Reading a nanobody's contacts on a DUF1488 domain protein

The target is a DUF1488 domain-containing protein from Shewanella, shown here as a sequence that may be one domain of it. The binder is a nanobody, which meets the target through three loops, CDR1, CDR2 and CDR3. Residues are numbered sequentially along each chain shown, not by an antibody scheme.

Target sequence: MNQNLIFGDDVTALESAVRFSAQQQGQVIQCLISFSSLTKLSSLLVTVNNAVTVFEQIRFDIEELAEKAIKDELFEDDGSILL

Starting nanobody: QVQLQESGGGLVQAGGSLRLSCAASGSISKFIKFDWDRQAPGKQRELVATILIGGSTNYADSVKGRFTISRDNAKNTVYLQMNSLKPEDTAVYYCNAIRFKKGGRLDEYWGQGTQVTVSS

Co-folded model of the target and the binder:
């Protein structure tokens, strides 16, 4: 486990996902969590209008999931993490 | 191919306590959400309690302060501690879990349920 994994404050709602970033040893990792995954995790219907609010409500859980995906090297072909 | 098995149900008098267990046949380390749901006769299934991968919990208003969800990753088990039970808590209780898969895919698993009956 890398203690240098840091999540940024660049949380952005896209059309069907929330984009955020992690940094590991100076390298930026792009992360996305789909509205479908947010809906499943939060038990709230997620749309573009509430996505950032819902993300922030369960941010710690989303970051934990992203950390485990990075640790397990579950990168997409473009180097991103898709949740 | 994880299987979920609930246990710990039974008959209890009002005011009593029960602890339900949901044992997984495999590792729960990649499970991102566990729910306890319940369904009383003639009623729709309702969400009772949730625990997320990072430890956040949520409860139905009808059980807040009385029920506690927890997980033990070493035992691959999720628990529901039910205190101050009321006759309206009588239902079949189901364990539900969601596992993360690469590429944003999620798998959902259900147990077969355990009966809780609260007598007055």

The site on the target combines helices, loops and a strand edge. One helical stretch offers S37, K40, L41 and S42, with S43 in the loop after it. Another offers I58, F60, D61, E64, L65, K68, A69 and D72. Beside them lie the loop residues L74, F75 and E76 and the strand residues L82 and L83. The surface is therefore greasy in places, with acids along one helix and a lysine, K40, on the other.

The starting nanobody covers this with all three loops. In CDR1, I32 and K33 meet the target's L41. In CDR2, L52 and I53 lie over the helix carrying D61, while G54, G55 and S56 hydrogen-bond to D61. In CDR3, F100 sits among L65, L74 and L83, and L106 lies against S37 and K40. Structures and binding effects alike are calculated here; nothing was measured. Each variant is compared with the template, the best design so far, and replaces it only if it ranks better.

What happens if CDR2 and CDR3 change together, with L52K and G103V? The pair is predicted to be strongly harmful, and the template stays. The template's L52 packs against the target's L41, I58 and D61, and G103 makes a backbone hydrogen bond to E76. In the variant, neither residue has a reliably modelled position. A charged lysine probably suits the greasy L41 and I58 poorly, but the two mutations can't be separated.

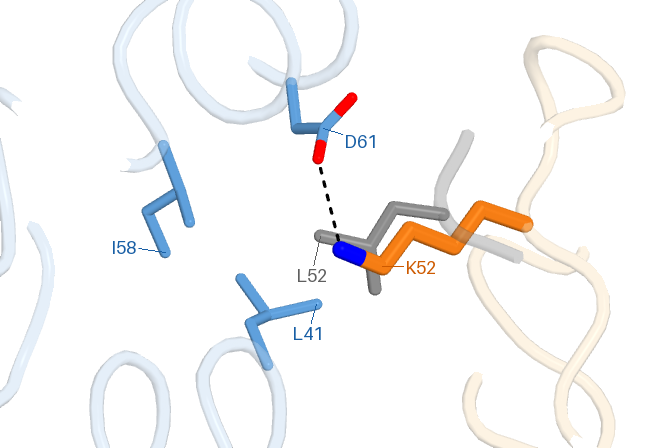
Close-up of L52K with the target's L41, I58 and D61; the old side chain is gray, the new one orange and the target's residues blue. Throughout, dashed lines are the polar contacts of just the one model drawn; some don't hold up in repeat predictions, and the text doesn't count them.

Would a gentler swap at the same CDR2 position, L52M, work alongside K102Y in CDR3? Predicted affinity decreases sharply, so the template is unchanged. K102 had packed on the target's L74 and hydrogen-bonded to the backbone of F75; now the model is unsure where either new side chain goes. Methionine is still greasy, so the contacts don't explain why the pair fares so badly.

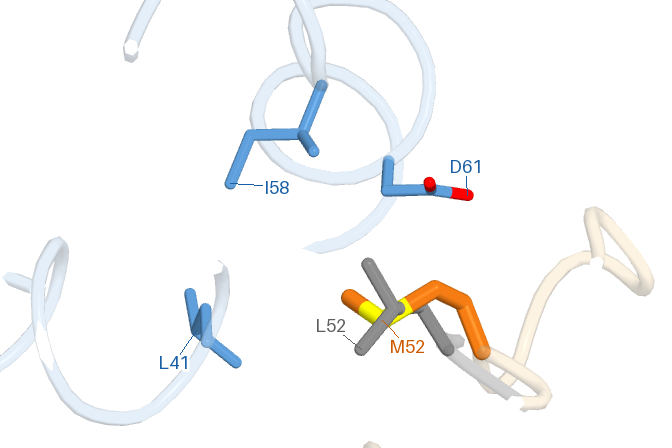
Close-up of L52M with the target's L41, I58 and D61.

What does one added hydroxyl do in CDR3, with F100Y? It is predicted to be harmless, ranking about level with the template, which is kept. Y100 holds on to the target's L65, L74 and L83, reaches A69 and gains a hydrogen bond to the backbone of L82. The ring survives and the hydroxyl finds a partner, yet the extra bond brings no clear predicted gain.

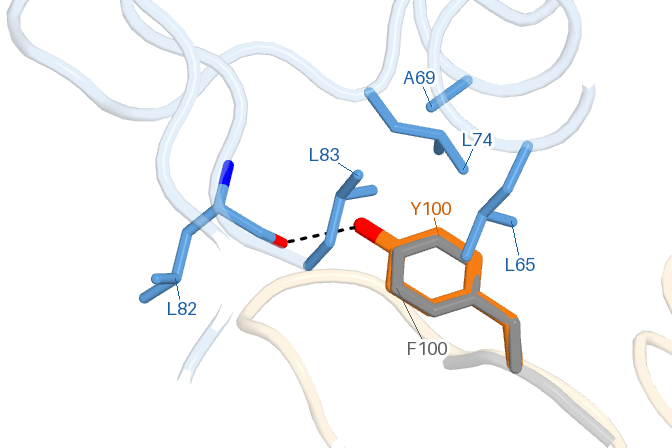
Close-up of F100Y with the target's L65, A69, L74, L82 and L83.

Can an aromatic side chain replace the lysine in CDR1, in the single mutation K33Y? This is expected to reduce affinity greatly, and the template stays. K33 hydrogen-bonds to S43 and to the backbone of K40, and packs on L41. No dependable placement is found for Y33. Losing the lysine's long, charged side chain may be what costs those contacts.

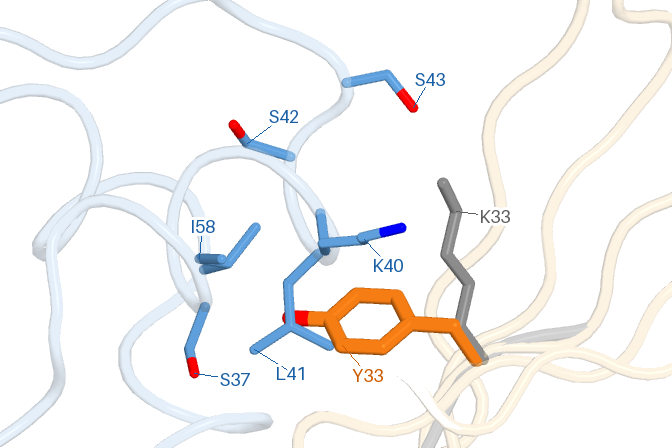
Close-up of K33Y, laid onto the earlier design's pose, with the target's S37, K40, L41, S42, S43 and I58.

How does the interface take two polar side chains, L52H in CDR2 and G103N in CDR3? Badly: the variant is predicted to be very harmful, and the template is kept. The greasy packing of L52 on L41, I58 and D61 and the backbone bond from G103 to E76 are both left without a trustworthy model. Histidine is more polar than leucine, a likely poor match for L41 and I58, though G103N may share the blame.

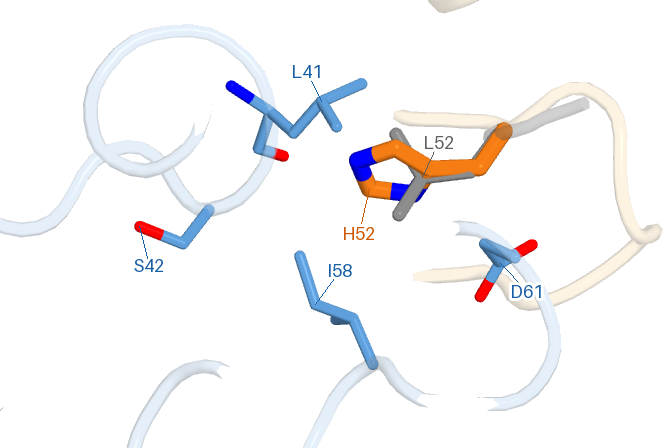
Close-up of L52H, laid onto the earlier design's pose, with the target's L41, S42, I58 and D61.

What if K33R keeps the positive charge in CDR1 while L52Y puts a ring in CDR2? Predicted affinity falls steeply, and neither mutation is carried forward. The bonds of K33 to S43 and the K40 backbone, and the packing of L52, are no longer modelled with confidence. Arginine preserves the charge, so the larger tyrosine is a plausible suspect, but this pair alone can't settle it.

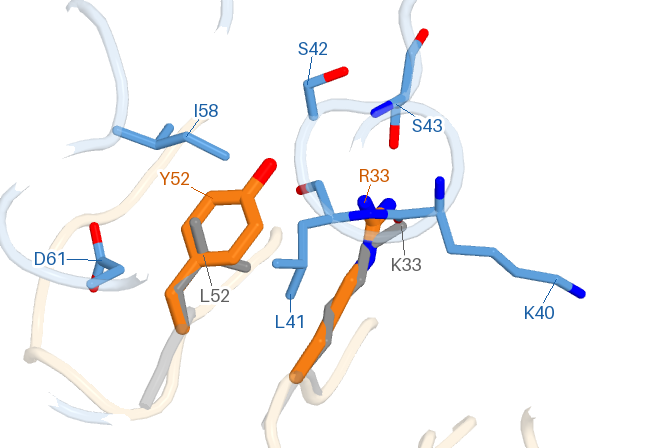
Close-up of K33R and L52Y, laid onto the earlier design's pose, with the target's K40, L41, S42, S43, I58 and D61.

Does CDR2 have room for a side chain at a glycine, in G54L, while L106V trims CDR3? The combination is expected to reduce affinity severely, so the template stands. G54 gives a backbone hydrogen bond to the target's D61, and L106 packs on S37 and K40; both contacts lose their reliable pose. Leucine's bulk may disturb the close approach to D61, although L106V was never tested separately.

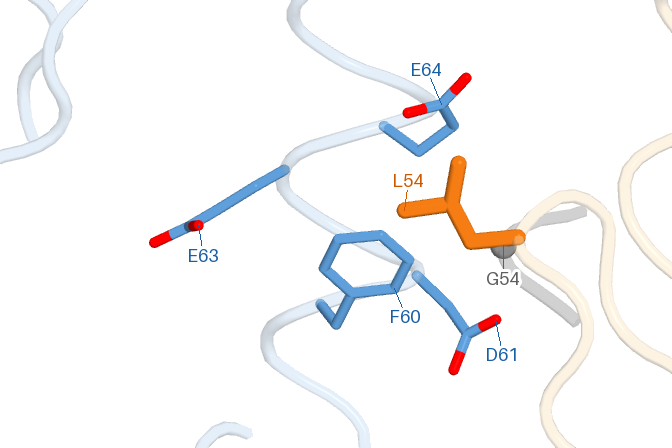
Close-up of G54L, laid onto the earlier design's pose, with the target's F60, D61, E63 and E64.

What follows from swapping character at two positions, with K33L greasy in CDR1 and L52D acidic in CDR2? The variant is predicted to be highly harmful, and the template remains. L33 cannot make the side-chain hydrogen bonds that K33 made, and D52 brings a negative charge to where L52 met the target's D61. Repulsion between the acids is one likely contributor, but the model gives no firm position for either residue.

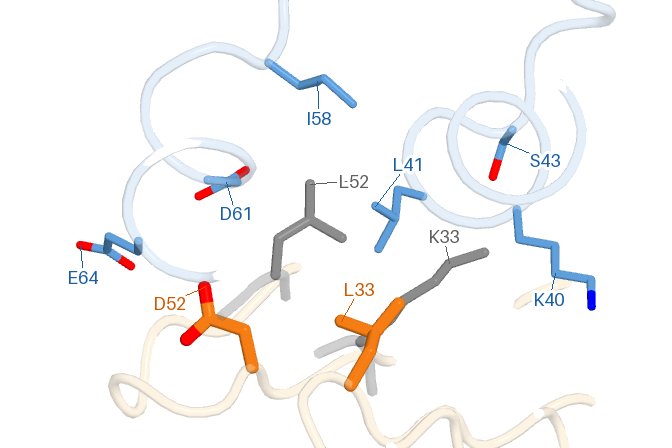
Close-up of K33L and L52D with the target's K40, L41, S43, I58, D61 and E64.

Can CDR1 do with less, if I32A cuts a large side chain down to a small one? Yes, by calculation: predicted affinity increases, and I32A joins the template. A32 keeps the target's L65 but drops L41. Around it, F100 picks up S37 and L41 and K30 packs on K68, while K33 loses its bond to S43 and L106 loses S37. The smaller side chain may let its neighbors resettle, though the contact changes are mixed.

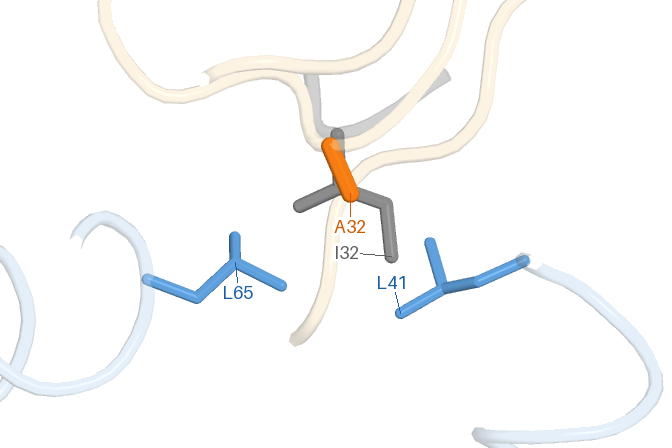
Close-up of I32A with the target's L41 and L65.

With A32 in place, how does L52Y do by itself in CDR2? It is predicted to be harmful, though the binder keeps a confident pose; the template is unchanged. Y52 still packs on the target's L41, I58 and D61 and even adds a hydrogen bond to the backbone of L41. K33 regains S43, while K30 loses K68. On contacts alone the drop is unexplained.

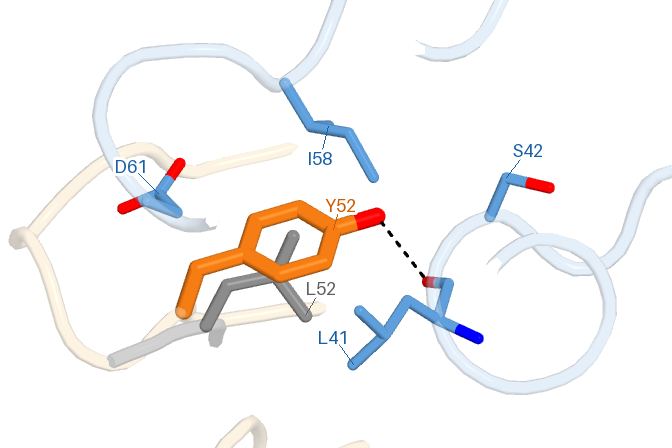
Close-up of L52Y with the target's L41, S42, I58 and D61.

What do two lysine-to-arginine swaps in CDR1, K30R and K33R, achieve together? The pair is expected to enhance affinity, and both enter the template. R30 keeps the salt bridge to the target's D72 and trades K68 for L74. R33 keeps the backbone of K40, adds that of L41 and bonds to S43. Arginine retains the charge and can form more hydrogen bonds, a probable advantage, but the shares of the two mutations are unknown.

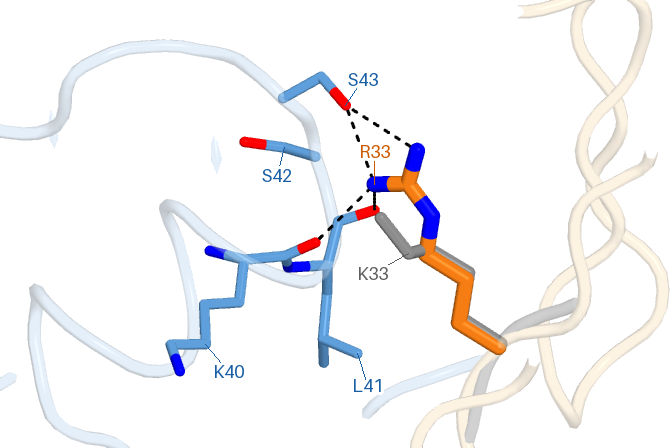
Close-up of K33R with the target's K40, L41, S42 and S43.

Could the charge at position 33 now be given up, with R33I in CDR1 and L106Q in CDR3? Predicted affinity drops heavily, and the template stays. This time the binder is still placed confidently. I33 packs on the target's K40 and L41 but has none of R33's hydrogen bonds, while Q106 gains bonds to S37 and K40 and gives up packing on S37. The lost polar contacts of R33 may outweigh those gained, with the caveat that two positions changed.

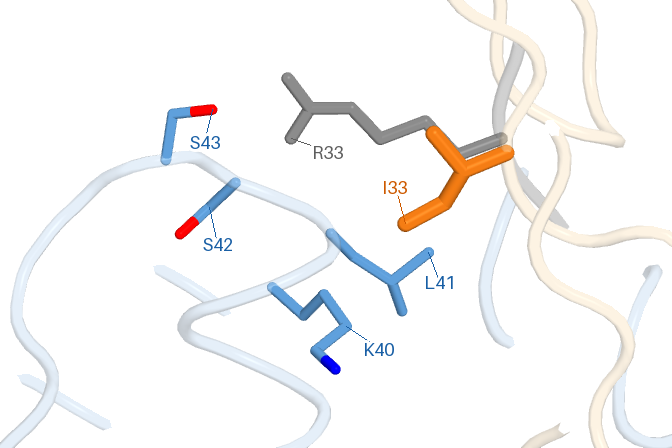
Close-up of R33I with the target's K40, L41, S42 and S43.

What does F100Y do in this newer template, now joined by K101V next to it in CDR3? Predicted affinity increases, and both mutations are carried forward. Y100 retains the target's L65, A69, L74 and L83, adds packing on L82 and bonds to its backbone. K101 had no steady contact, and V101 only grazes L74. The tyrosine's mix of ring and hydroxyl suits this spot, but F100Y had looked neutral alone in the earlier template, so the source of the gain is open.

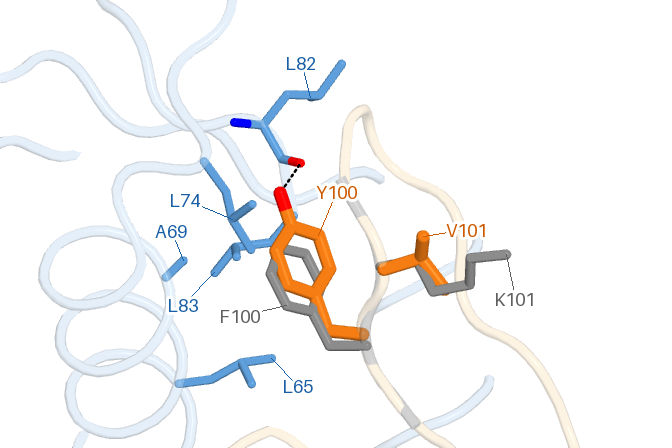
Close-up of F100Y and K101V with the target's L65, A69, L74, L82 and L83.

Can an acid stand in for a greasy CDR2 residue, in I53D, while G103F adds a ring to CDR3? The variant is predicted to be severely harmful, and the template is kept. I53 packs on the target's D61, E64 and L65, and G103 makes its backbone bond to E76; neither replacement is placed with confidence. An aspartate facing D61 and E64 would probably be repelled, and the bulk of G103F may add to the harm.

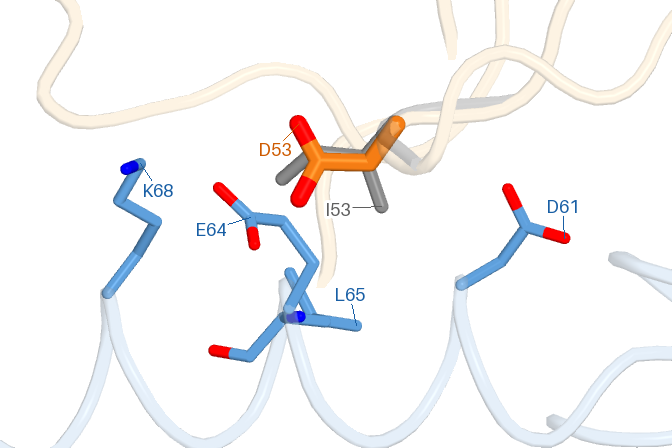
Close-up of I53D, laid onto the earlier design's pose, with the target's D61, E64, L65 and K68.

What if A32E places an acid in CDR1 and L52V shortens a CDR2 side chain? This is expected to reduce affinity by a wide margin, so the template holds. A32 touches the target's L41 and L65, and L52 packs on I58 and D61; the model can't position their replacements reliably. A charge against two leucines is a likely mismatch, though the part played by L52V is unclear.

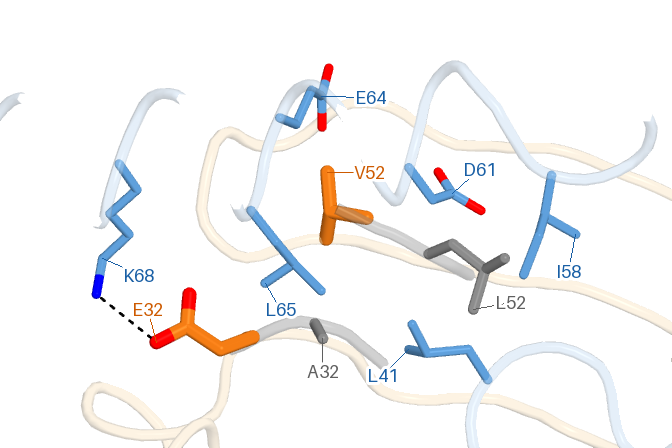
Close-up of A32E and L52V with the target's L41, I58, D61, E64, L65 and K68.

How do two CDR3 mutations, K102L and L106Y, balance out? Together they are predicted to be harmless, about level with the template, which stays as it is. L102 still packs on the target's L74 but loses the hydrogen bond to the backbone of F75. Y106 keeps S37 and K40 and its larger ring reaches L65 and L83. The new packing may offset the lost bond.

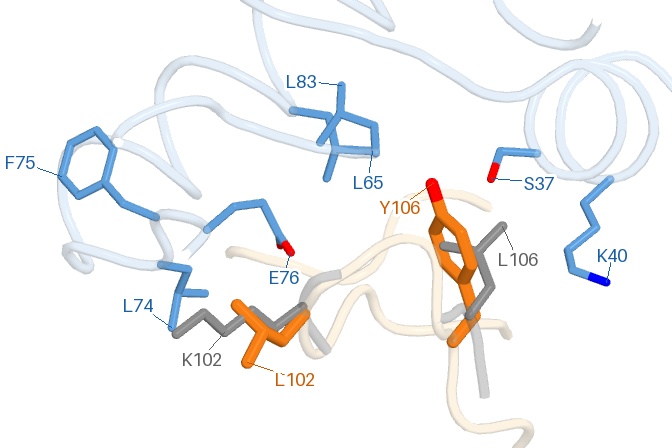
Close-up of K102L and L106Y with the target's S37, K40, L65, L74, F75, E76 and L83.

The best design is therefore the template carrying K30R, I32A, K33R, F100Y and K101V, and it ranks far better than the start by prediction.

Final nanobody: QVQLQESGGGLVQAGGSLRLSCAASGSISRFARFDWDRQAPGKQRELVATILIGGSTNYADSVKGRFTISRDNAKNTVYLQMNSLKPEDTAVYYCNAIRYVKGGRLDEYWGQGTQVTVSS

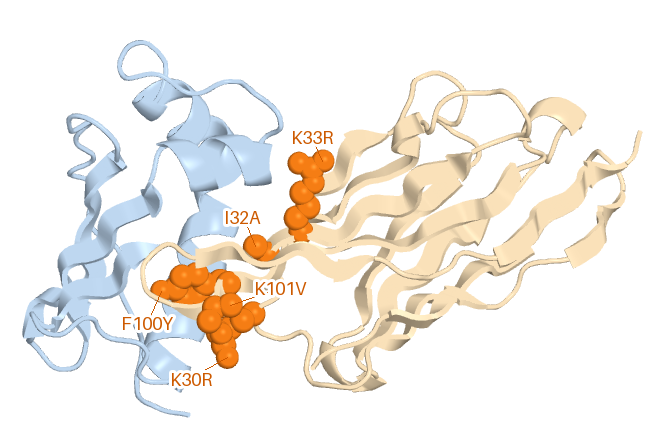
The whole final complex, with the target pale blue, the binder pale orange and the side chains that differ from the start as orange spheres.

What does this target want from a binder? In CDR1, the predictions favor a positive side chain at position 33, where arginine bonds to S43 and to the backbone of K40 and L41. Tyrosine there fares far worse alone, as do leucine and isoleucine in pairs. Arginine at 30 keeps a salt bridge to D72, and a small alanine at 32 is favored over isoleucine.

In CDR2, leucine at 52 is the safest choice against I58 and D61: every replacement tried ranks lower, although only tyrosine was tested by itself. Greasy I53 is best kept beside D61, E64 and L65, and adding an acid near those acids looks risky. G54, G55 and S56 all bond to D61, and the one variant that altered G54 does badly, along with a second mutation.

In CDR3, an aromatic residue at 100 fits among L65, A69, L74, L82 and L83, and tyrosine also bonds to the backbone of L82. G103 is best left alone, since each variant that changes it fails by prediction, always with a partner mutation. Positions 102 and 106 seem more tolerant, at least of leucine and tyrosine together.